Biochemist: What surface does this nanobody cover on its target, the ribonuclease VapC3?

Structural biologist: A mostly helical patch, where aromatic and aliphatic side chains lie among acidic ones. Every structure and outcome here is a computed view of the interface, not a laboratory measurement.

Biochemist: Here is the target: MNCVVDASVAAKWFFEEEHTDEALLLLDIGNELHTPDLLLIEFDSILCKRIRREEISEEEGEVIRDAIRSVPVQSHPSGDLLDAAFYLANRTRRSIYDCIYLALAMLLDGRMVTADRRFYDGVQGGLAEKCLLWVGDLV

And the starting nanobody: QLQLVESGGGLVQAGGSMRLSCAASGTISYYTMGWHRQAPGKQRELVAKIVFGVTLYDDSVKGRFTISRDNTKNTVYLQMNSLKVEDTAVYYCAAQRVFTSEPKYWGQGTQVTVSS

Predicted starting complex, target first:
């Protein structure tokens, strides 16, 4: 199955958070993992914040930064997704950034996995509902 | 429950080499795996960790020790070269869910004794 992961899910691979166990299941054999290249910007933002808060050292941050790039995830140019993301953002009332992920999932005929409850709930009942999986529902 | 079993420890002369192995009872591919050591009267300390092929070493072993893993055999290794008397310790294999967490699973330990 084609799974699009966002930064909230990817962070759970490196930081102990609610649903880390479920997020790690995505790394099992049988899933093809995808992300827009926007993920790397968002992930660097997460790392920088954790370093400033002294939750990790700079050395640890560099290790994690290298490690996310070694996870077998296919990266897609976010620019190629903007037309679809713009349409979806205006229909779902979610940010263009969140809708870049959703647009990729629709392009791949796959599923976006998210740990953002508000985003997940806001898409229910709409045209993208079938493209979303809640991270907590992974078994 | 992931079970970890170390092997390969023993007595070695200073300057020598030794390879430790850690066999896991299940899939380790998404765990952060590591080696820790505890010398007599000291606290257990990190020696090395590996996550997705990326490694972190304690400064005291950098350049002398190498951690590696074989996910098809569910095995983690620690190659120890240029051993020093101060490397004498019980070495523990550890698994933690994510890089920044504390280890969740520990092996029983294997003794490494470095004689002069």
């Amino acid at each position: 199955m084609n799974c699009v992961v966002d930064a909230s899910v990817a962070a759970k691979w490196f930081f102990e958070e609610e649903h880390t166990d479920e997020a790690l299941l995505l790394l099992d054999i049988g899933n093809e993992l995808h992300t827009p290249d926007l993920l790397l910007i968002e992930f660097d933002s997460i790392l920088c914040k954790r370093i400033r808060r002294e939750e990790i050292s700079e050395e640890e941050g560099e290790v994690i930064r290298d490690a996310i790039r070694s996870v077998p995830v296919q990266s897609h140019p976010s620019g190629d997704l903007l037309d679809a993301a713009f349409y979806l953002a205006n229909r779902t009332r979610r940010s263009i950034y969140d809708c870049i992920y959703l647009a990729l999932a629709m392009l791949l005929d796959g599923r976006m996995v998210t740990a953002d409850r508000r985003f997940y709930d806001g898409v229910q009942g709409g045209l993208a509902e079938k493209c979303l999986l809640w991270v907590g529902d992974l078994v | 429950q992931l079970q970890l079993v170390e092997s390969g420890g023993g007595l070695v002369q200073a300057g020598g080499s030794m390879r430790l192995s850690c066999a896991a009872s299940g899939t380790i591919s998404y765990y952060t795996m590591g080696w820790h050591r505890q010398a007599p009267g000291k606290q257990r300390e990190l020696v090395a960790k590996i996550v997705f092929g990326v490694t972190l070493y304690d400064d005291s072993v950098k350049g002398r020790f190498t951690i590696s893993r074989d996910n098809t055999k569910n095995t983690v290794y620690l190659q120890m070269n240029s051993l020093k008397v101060e490397d004498t310790a019980v070495y523990y294999c550890a698994a933690q869910r994510v890089f920044t967490s504390e280890p969740k699973y520990w092996g029983q330990g294997t003794q490494v004794t470095v004689s002069s």

Numbering runs sequentially along each chain, with no antibody scheme. The first design changes the binder's CDR3: Arg97 to Lys and Val98 to Thr. Arg97 forms a salt bridge with target Asp21 and touches Leu24, while Val98 lies along target Trp13 through Glu16. True or false: these changes would favor binding.

Structural biologist: True, by prediction, and both are carried forward. Lys97 keeps the old contacts, adds target Thr20 and forms a salt bridge with Glu16. Thr98, shaped like valine but bearing a hydroxyl, adds hydrogen bonds to the backbone of target Phe14 and Glu16. Either could explain the gain. Elsewhere, binder Ser101 hydrogen-bonds to target Glu16, and binder Asp59 nears the like-charged target Glu59.

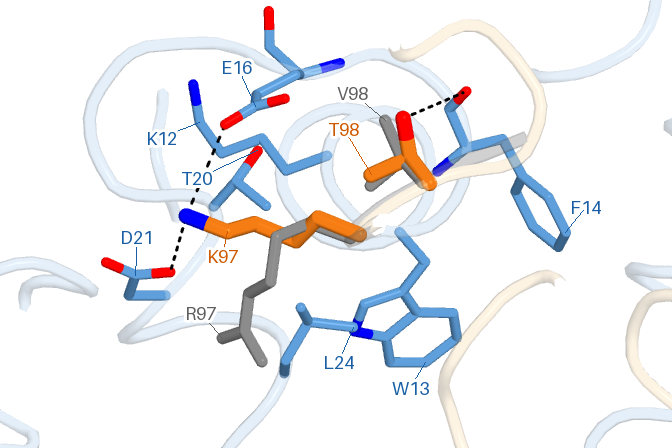
Arg97 to Lys and Val98 to Thr near target Phe14, Glu16 and Asp21, with old side chains gray, new ones orange and target residues blue. Here and below, any dashes link polar atoms that lie close in one sampled model; the text counts only contacts that most of the models share.

Biochemist: Binder Leu56, in CDR2, touches target Glu59 and Val63. Thr100, in CDR3, hydrogen-bonds to the backbone of target Phe14 and rests against Phe15. Which direction does binding move with Leu56 to Arg and Thr100 to Ser?

Structural biologist: Sharply downward in the prediction, with no reliable placement of the nanobody. Both changes give up branched nonpolar surface, which may matter, but their effects can't be separated.

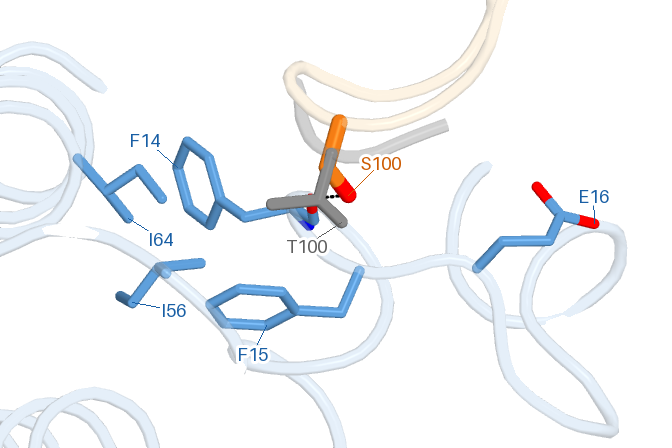
Thr100 to Ser beside target Phe14 and Phe15.

Biochemist: In CDR3, Phe99 sits against target Glu60, Val63 and Ile64, and Ser101 bonds to target Glu16. What's the verdict on Phe99 to Ile with Ser101 to His?

Structural biologist: Unfavorable, with much weaker predicted binding. No convincing complex emerges, so contacts can't say whether losing one ring or adding the other is responsible.

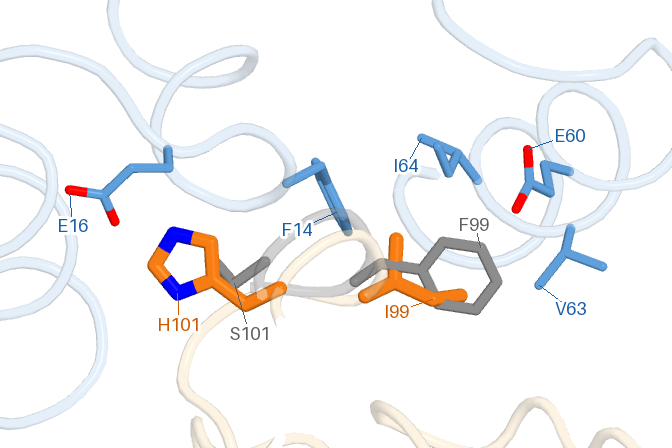
Phe99 to Ile and Ser101 to His, with target Glu16, Glu60, Val63 and Ile64.

Biochemist: Val54, in CDR2, contacts target Val63, Asp66 and Ala67. True or false: the Val54 to Trp variant binds less tightly than the best design so far.

Structural biologist: True, it is predicted to bind less tightly. Trp54 gains a hydrogen bond to target Ser70 but leaves Val63, and binder Phe52 loses target Leu27. The bulky ring probably disturbs how the loop sits.

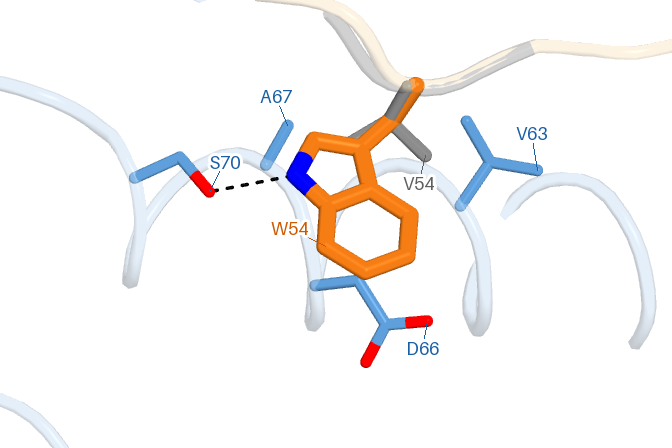
Val54 to Trp among target Val63, Asp66, Ala67 and Ser70.

Biochemist: What happens to binding if we change Leu56 to Tyr, where the leucine meets target Glu59 and Val63?

Structural biologist: It improves in the prediction, and the change stays. Tyr56 holds both contacts and reaches target Glu60, while binder Phe52 settles against target Ala67, as in the starting design. A broad ring with a polar tip plausibly suits this boundary between nonpolar and acidic surface.

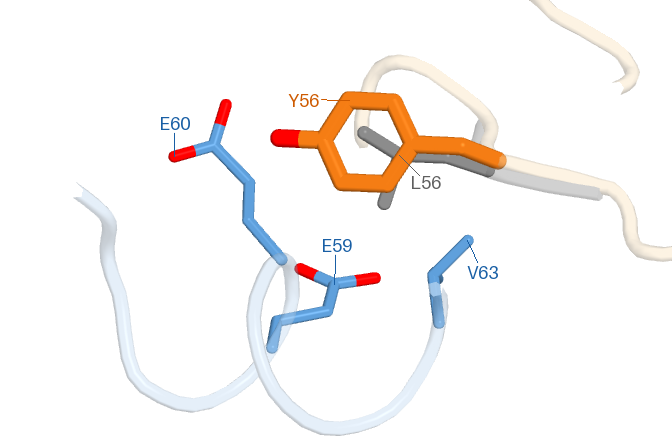
Leu56 to Tyr beside target Glu59, Glu60 and Val63.

Biochemist: In CDR2, Phe52 nestles among target Phe14, Leu27, Ala67 and Val71, while Tyr57 grazes target Glu59. True or false: Phe52 to Asp with Tyr57 to Arg would favor binding.

Structural biologist: False; they are predicted to disfavor it strongly. Asp52 only brushes target Ala67, Ser70 and Val71, Arg57 finds no lasting partner, and binder Lys97 loses its packing against target Glu16. Replacing a ring with a charge in a hydrophobic patch is the likelier cause, though it isn't isolated.

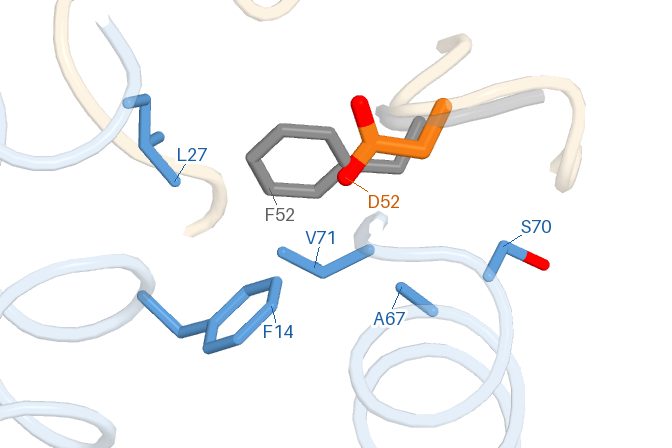
Phe52 to Asp among target Phe14, Leu27, Ala67 and Val71.

Biochemist: Binder Val54 and Tyr56 both lean on the target helix around Val63. Which way does binding move with Val54 to Asn and Tyr56 to Ser?

Structural biologist: Far downward, as modelled. Asn54 keeps target Asp66 and Ala67 and bonds to Ser70, but leaves Val63, which Ser56 hardly reaches. Binder Lys97 also slips off target Thr20 and Leu24. These small polar residues probably can't replace the lost packing.

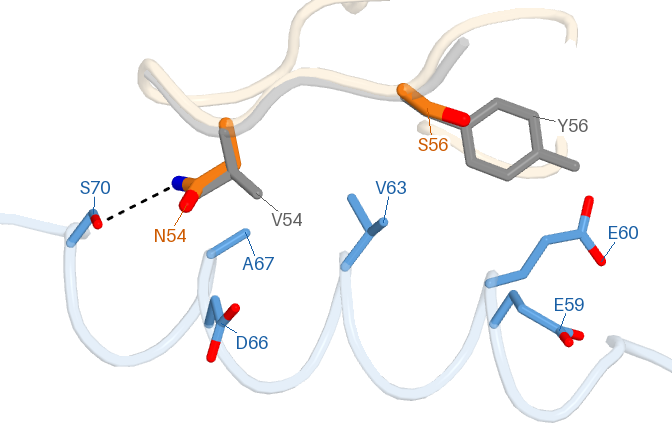
Val54 to Asn and Tyr56 to Ser, with target Glu59, Val63 and Ser70.

Biochemist: Binder Thr98 and Thr100 both hydrogen-bond to the target backbone at Phe14. What's the verdict on Thr98 to Phe with Thr100 to Met?

Structural biologist: Very unfavorable for predicted binding, and the nanobody has no dependable position. Both replacements are larger and lack hydroxyls, so crowding and lost hydrogen bonds are reasonable guesses.

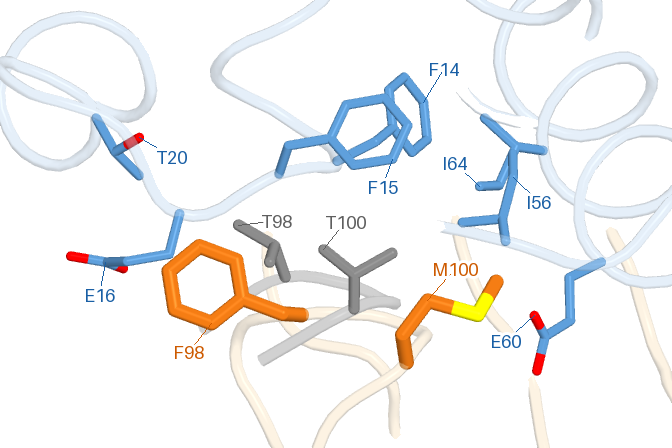
Thr98 to Phe and Thr100 to Met near target Phe14, Phe15 and Glu16.

Biochemist: Tyr30, in CDR1, touches target Leu27 and Asp28, and Thr55, in CDR2, skims target Val63. True or false: with Tyr30 to Thr and Thr55 to Ala, the nanobody binds less tightly.

Structural biologist: False; it is predicted to bind more tightly, and becomes the best design so far. Thr30 keeps target Leu27 but drops Asp28, and Ala55 remains marginal. The contacts don't explain this gain.

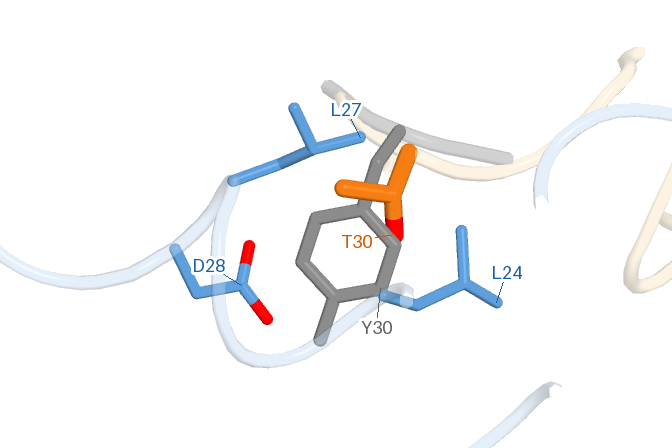
Tyr30 to Thr beside target Leu24, Leu27 and Asp28.

Biochemist: Binder Tyr57 makes only glancing contact with target Glu59. What happens if we go with Tyr57 to Val?

Structural biologist: Nothing really; predicted binding is roughly unchanged, and tyrosine stays. Valine is just as peripheral, which suggests this side chain contributes little.

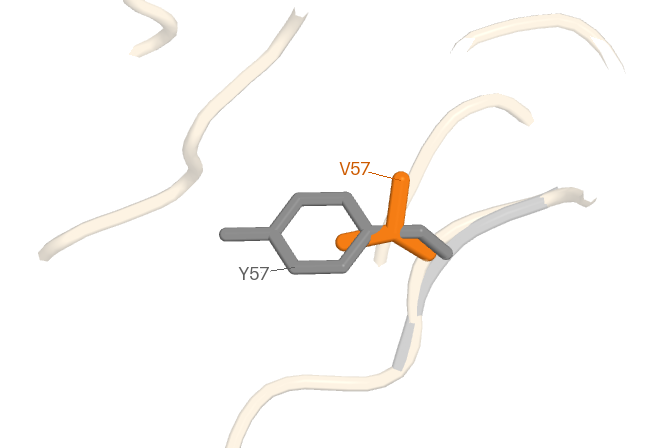
Tyr57 to Val, with no target residue close enough to draw.

Biochemist: Binder Val54 and Phe99 share target Val63, and Phe99 also covers Glu60 and Ile64. True or false: Val54 to Leu with Phe99 to Arg would favor binding.

Structural biologist: False; computed binding falls steeply, with no trustworthy arrangement to inspect. Arginine may fit poorly against those nonpolar residues despite the nearby acid, and leucine could add crowding.

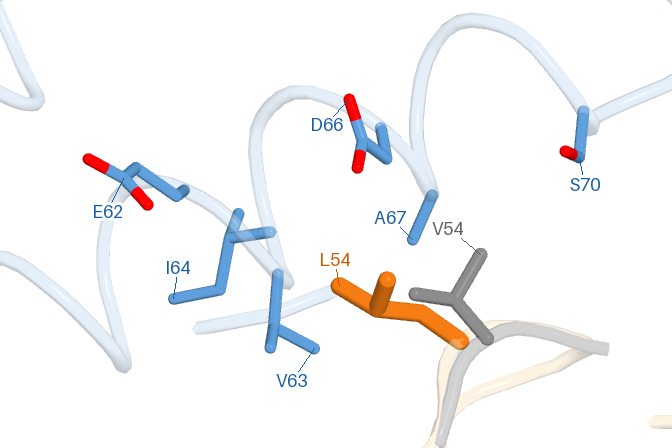
Val54 to Leu, laid onto the earlier design's pose, near target Val63, Asp66 and Ala67.

Biochemist: Binder Tyr56 lies against target Glu59, Glu60 and Val63. Which direction does binding move with Tyr56 to Arg alone?

Structural biologist: Steeply downward, by prediction, and the binding geometry becomes uncertain. Since leucine and tyrosine both fit here, this position seems to need packing more than a complementary charge.

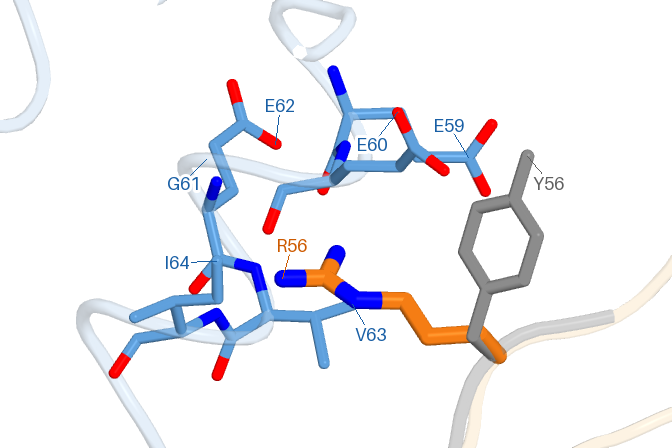
Tyr56 to Arg, laid onto the earlier design's pose, near target Glu59, Glu60 and Val63.

Biochemist: Binder Thr100 bonds to the backbone of target Phe14 through both its main chain and its side chain. What's the verdict on Thr100 to Pro?

Structural biologist: Unfavorable, with far weaker binding expected and no well-defined complex. Proline has neither an amide hydrogen nor a hydroxyl, and it restricts the loop, so it probably breaks that pairing.

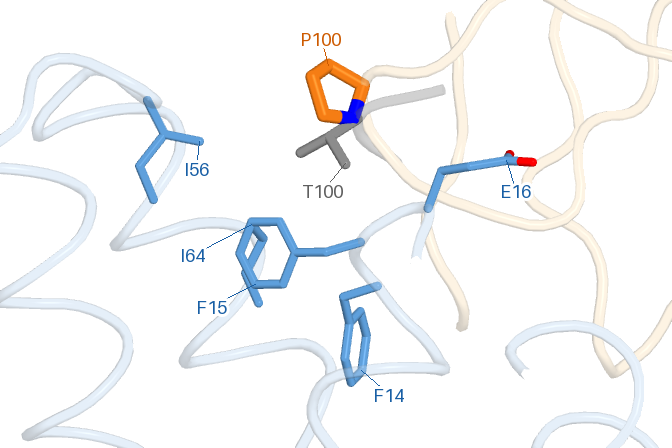
Thr100 to Pro beside target Phe14, Phe15 and Glu16.

Biochemist: Binder Lys97 pairs with target Glu16 and Asp21 and touches Thr20 and Leu24. True or false: the Lys97 to Tyr variant binds less tightly than the best design so far.

Structural biologist: True, much less tightly in the prediction. The nanobody can't be placed with confidence, but removing the positive charge between those acids is a likely cause.

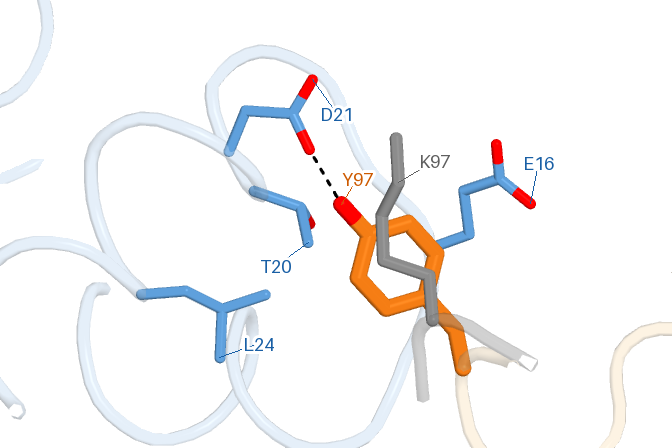
Lys97 to Tyr among target Glu16, Thr20, Asp21 and Leu24.

Biochemist: What happens with Phe99 to Met, where the ring covers target Glu60, Val63 and Ile64?

Structural biologist: Predicted binding gets weaker. Met99 touches the same residues, while target Ala67 trades its contact with binder Phe52 for one with binder Val51. A flexible chain may fill this site less well than a rigid aromatic ring.

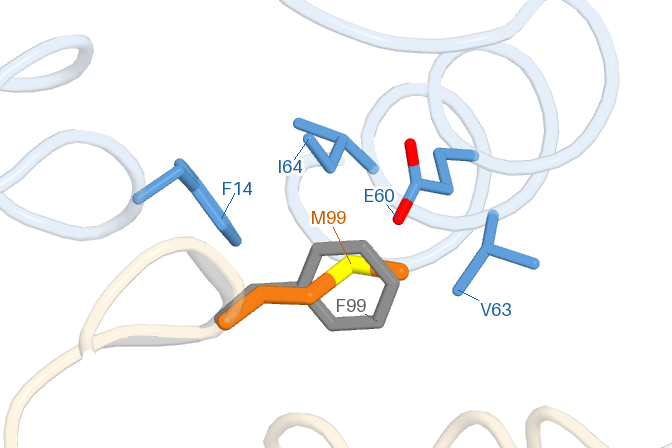
Phe99 to Met beside target Glu60, Val63 and Ile64.

Biochemist: In CDR2, Val51 touches target Phe14, as does Phe52, which also meets target Leu27, Ala67 and Val71. True or false: Val51 to Glu with Phe52 to Tyr would favor binding.

Structural biologist: False; modelled binding is far poorer, and no clear docking emerges. Both changes bring polar groups to a hydrophobic patch, where shedding water could be costly for either.

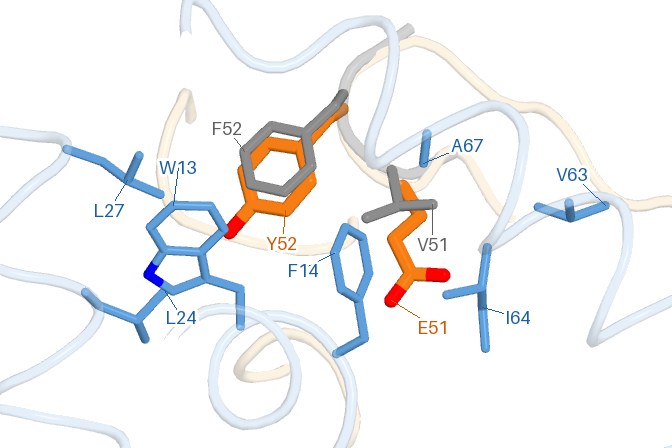
Val51 to Glu and Phe52 to Tyr, laid onto the earlier design's pose, near target Phe14, Leu27 and Ala67.

Biochemist: Binder Val54 rests on target Val63, Asp66 and Ala67, and binder Phe99 on target Glu60, Val63 and Ile64. Which way does binding move with Val54 to Gly and Phe99 to Trp?

Structural biologist: Nowhere; the prediction stays about flat, so neither is kept. Trp99 retains the ring's contacts, hydrogen-bonds to target Glu60, and adds packing and a backbone bond with Phe14. Gly54 is nearly out of reach, though binder Gly53 bonds to target Ser70. Binder Thr100 shifts a hydrogen bond from target Phe14 to Glu16, against which binder Lys97 stops packing. Gains and losses may cancel.

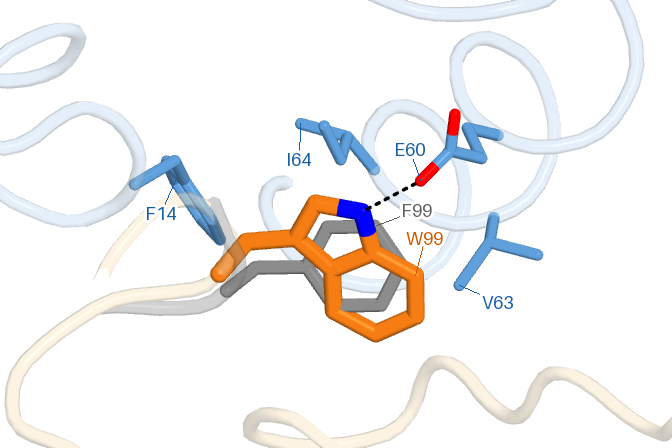
Phe99 to Trp among target Phe14, Glu60, Val63 and Ile64.

Biochemist: Binder Thr100 engages target Phe14 and Phe15, and binder Ser101 bonds to target Glu16. What's the verdict on Thr100 to Ile with Ser101 to His?

Structural biologist: Unfavorable, with much weaker computed binding. Ile100 keeps the main-chain bond and reaches target Ile56, Glu60 and Ile64. His101 meets target Phe15 and bonds to the Glu16 backbone, and binder Phe99 gains a backbone bond to target Phe14. However, the side-chain bonds from binder positions 98 and 100 to Phe14 disappear, as does binder Lys97's packing against Glu16. Those losses may outweigh the added contact.

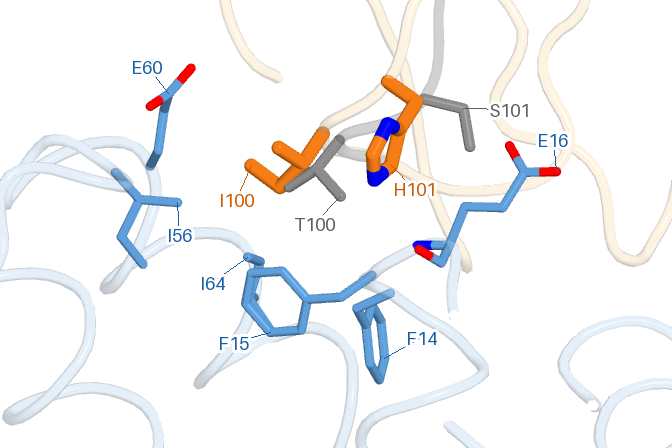
Thr100 to Ile and Ser101 to His near target Phe14, Phe15, Glu16 and Ile56.

Biochemist: Which design is best overall?

Structural biologist: The one combining Tyr30 to Thr, Thr55 to Ala, Leu56 to Tyr, Arg97 to Lys and Val98 to Thr. It is predicted to bind far better than the start, with a confidently modelled interface.

Its sequence is: QLQLVESGGGLVQAGGSMRLSCAASGTISTYTMGWHRQAPGKQRELVAKIVFGVAYYDDSVKGRFTISRDNTKNTVYLQMNSLKVEDTAVYYCAAQKTFTSEPKYWGQGTQVTVSS

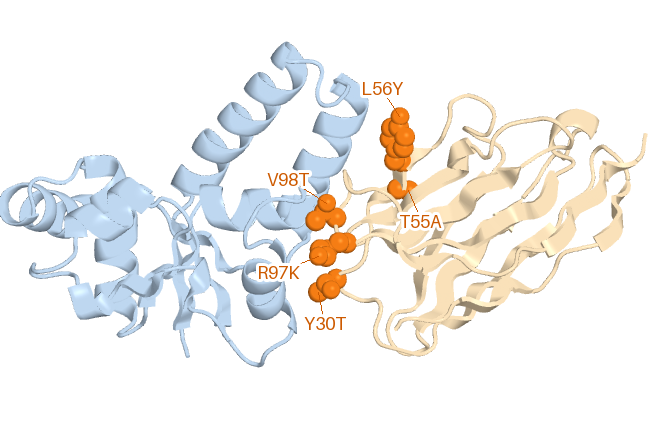
The whole final complex, with the target pale blue, the binder pale orange and side chains that differ from the start as orange spheres.

Biochemist: So what does this target want from a binder?

Structural biologist: In CDR3, the predictions favor lysine at 97 between target Glu16 and Asp21, threonines at 98 and 100 bonding to the backbone around target Phe14, serine at 101, and an aromatic ring at 99 over target Val63 and Ile64. In CDR2, they favor nonpolar Val51 and Phe52 at the hydrophobic patch, a compact residue at 54 and tyrosine at 56. Binder positions 30, 55 and 57 accept smaller residues. Several of these preferences rest on paired changes, so they are less certain.

They argue against arginine at 56 despite the neighboring acids, tryptophan at 54, proline at 100, polar groups at 51 and 52, and giving up the charge at 97 or the CDR3 hydroxyls for extra bulk.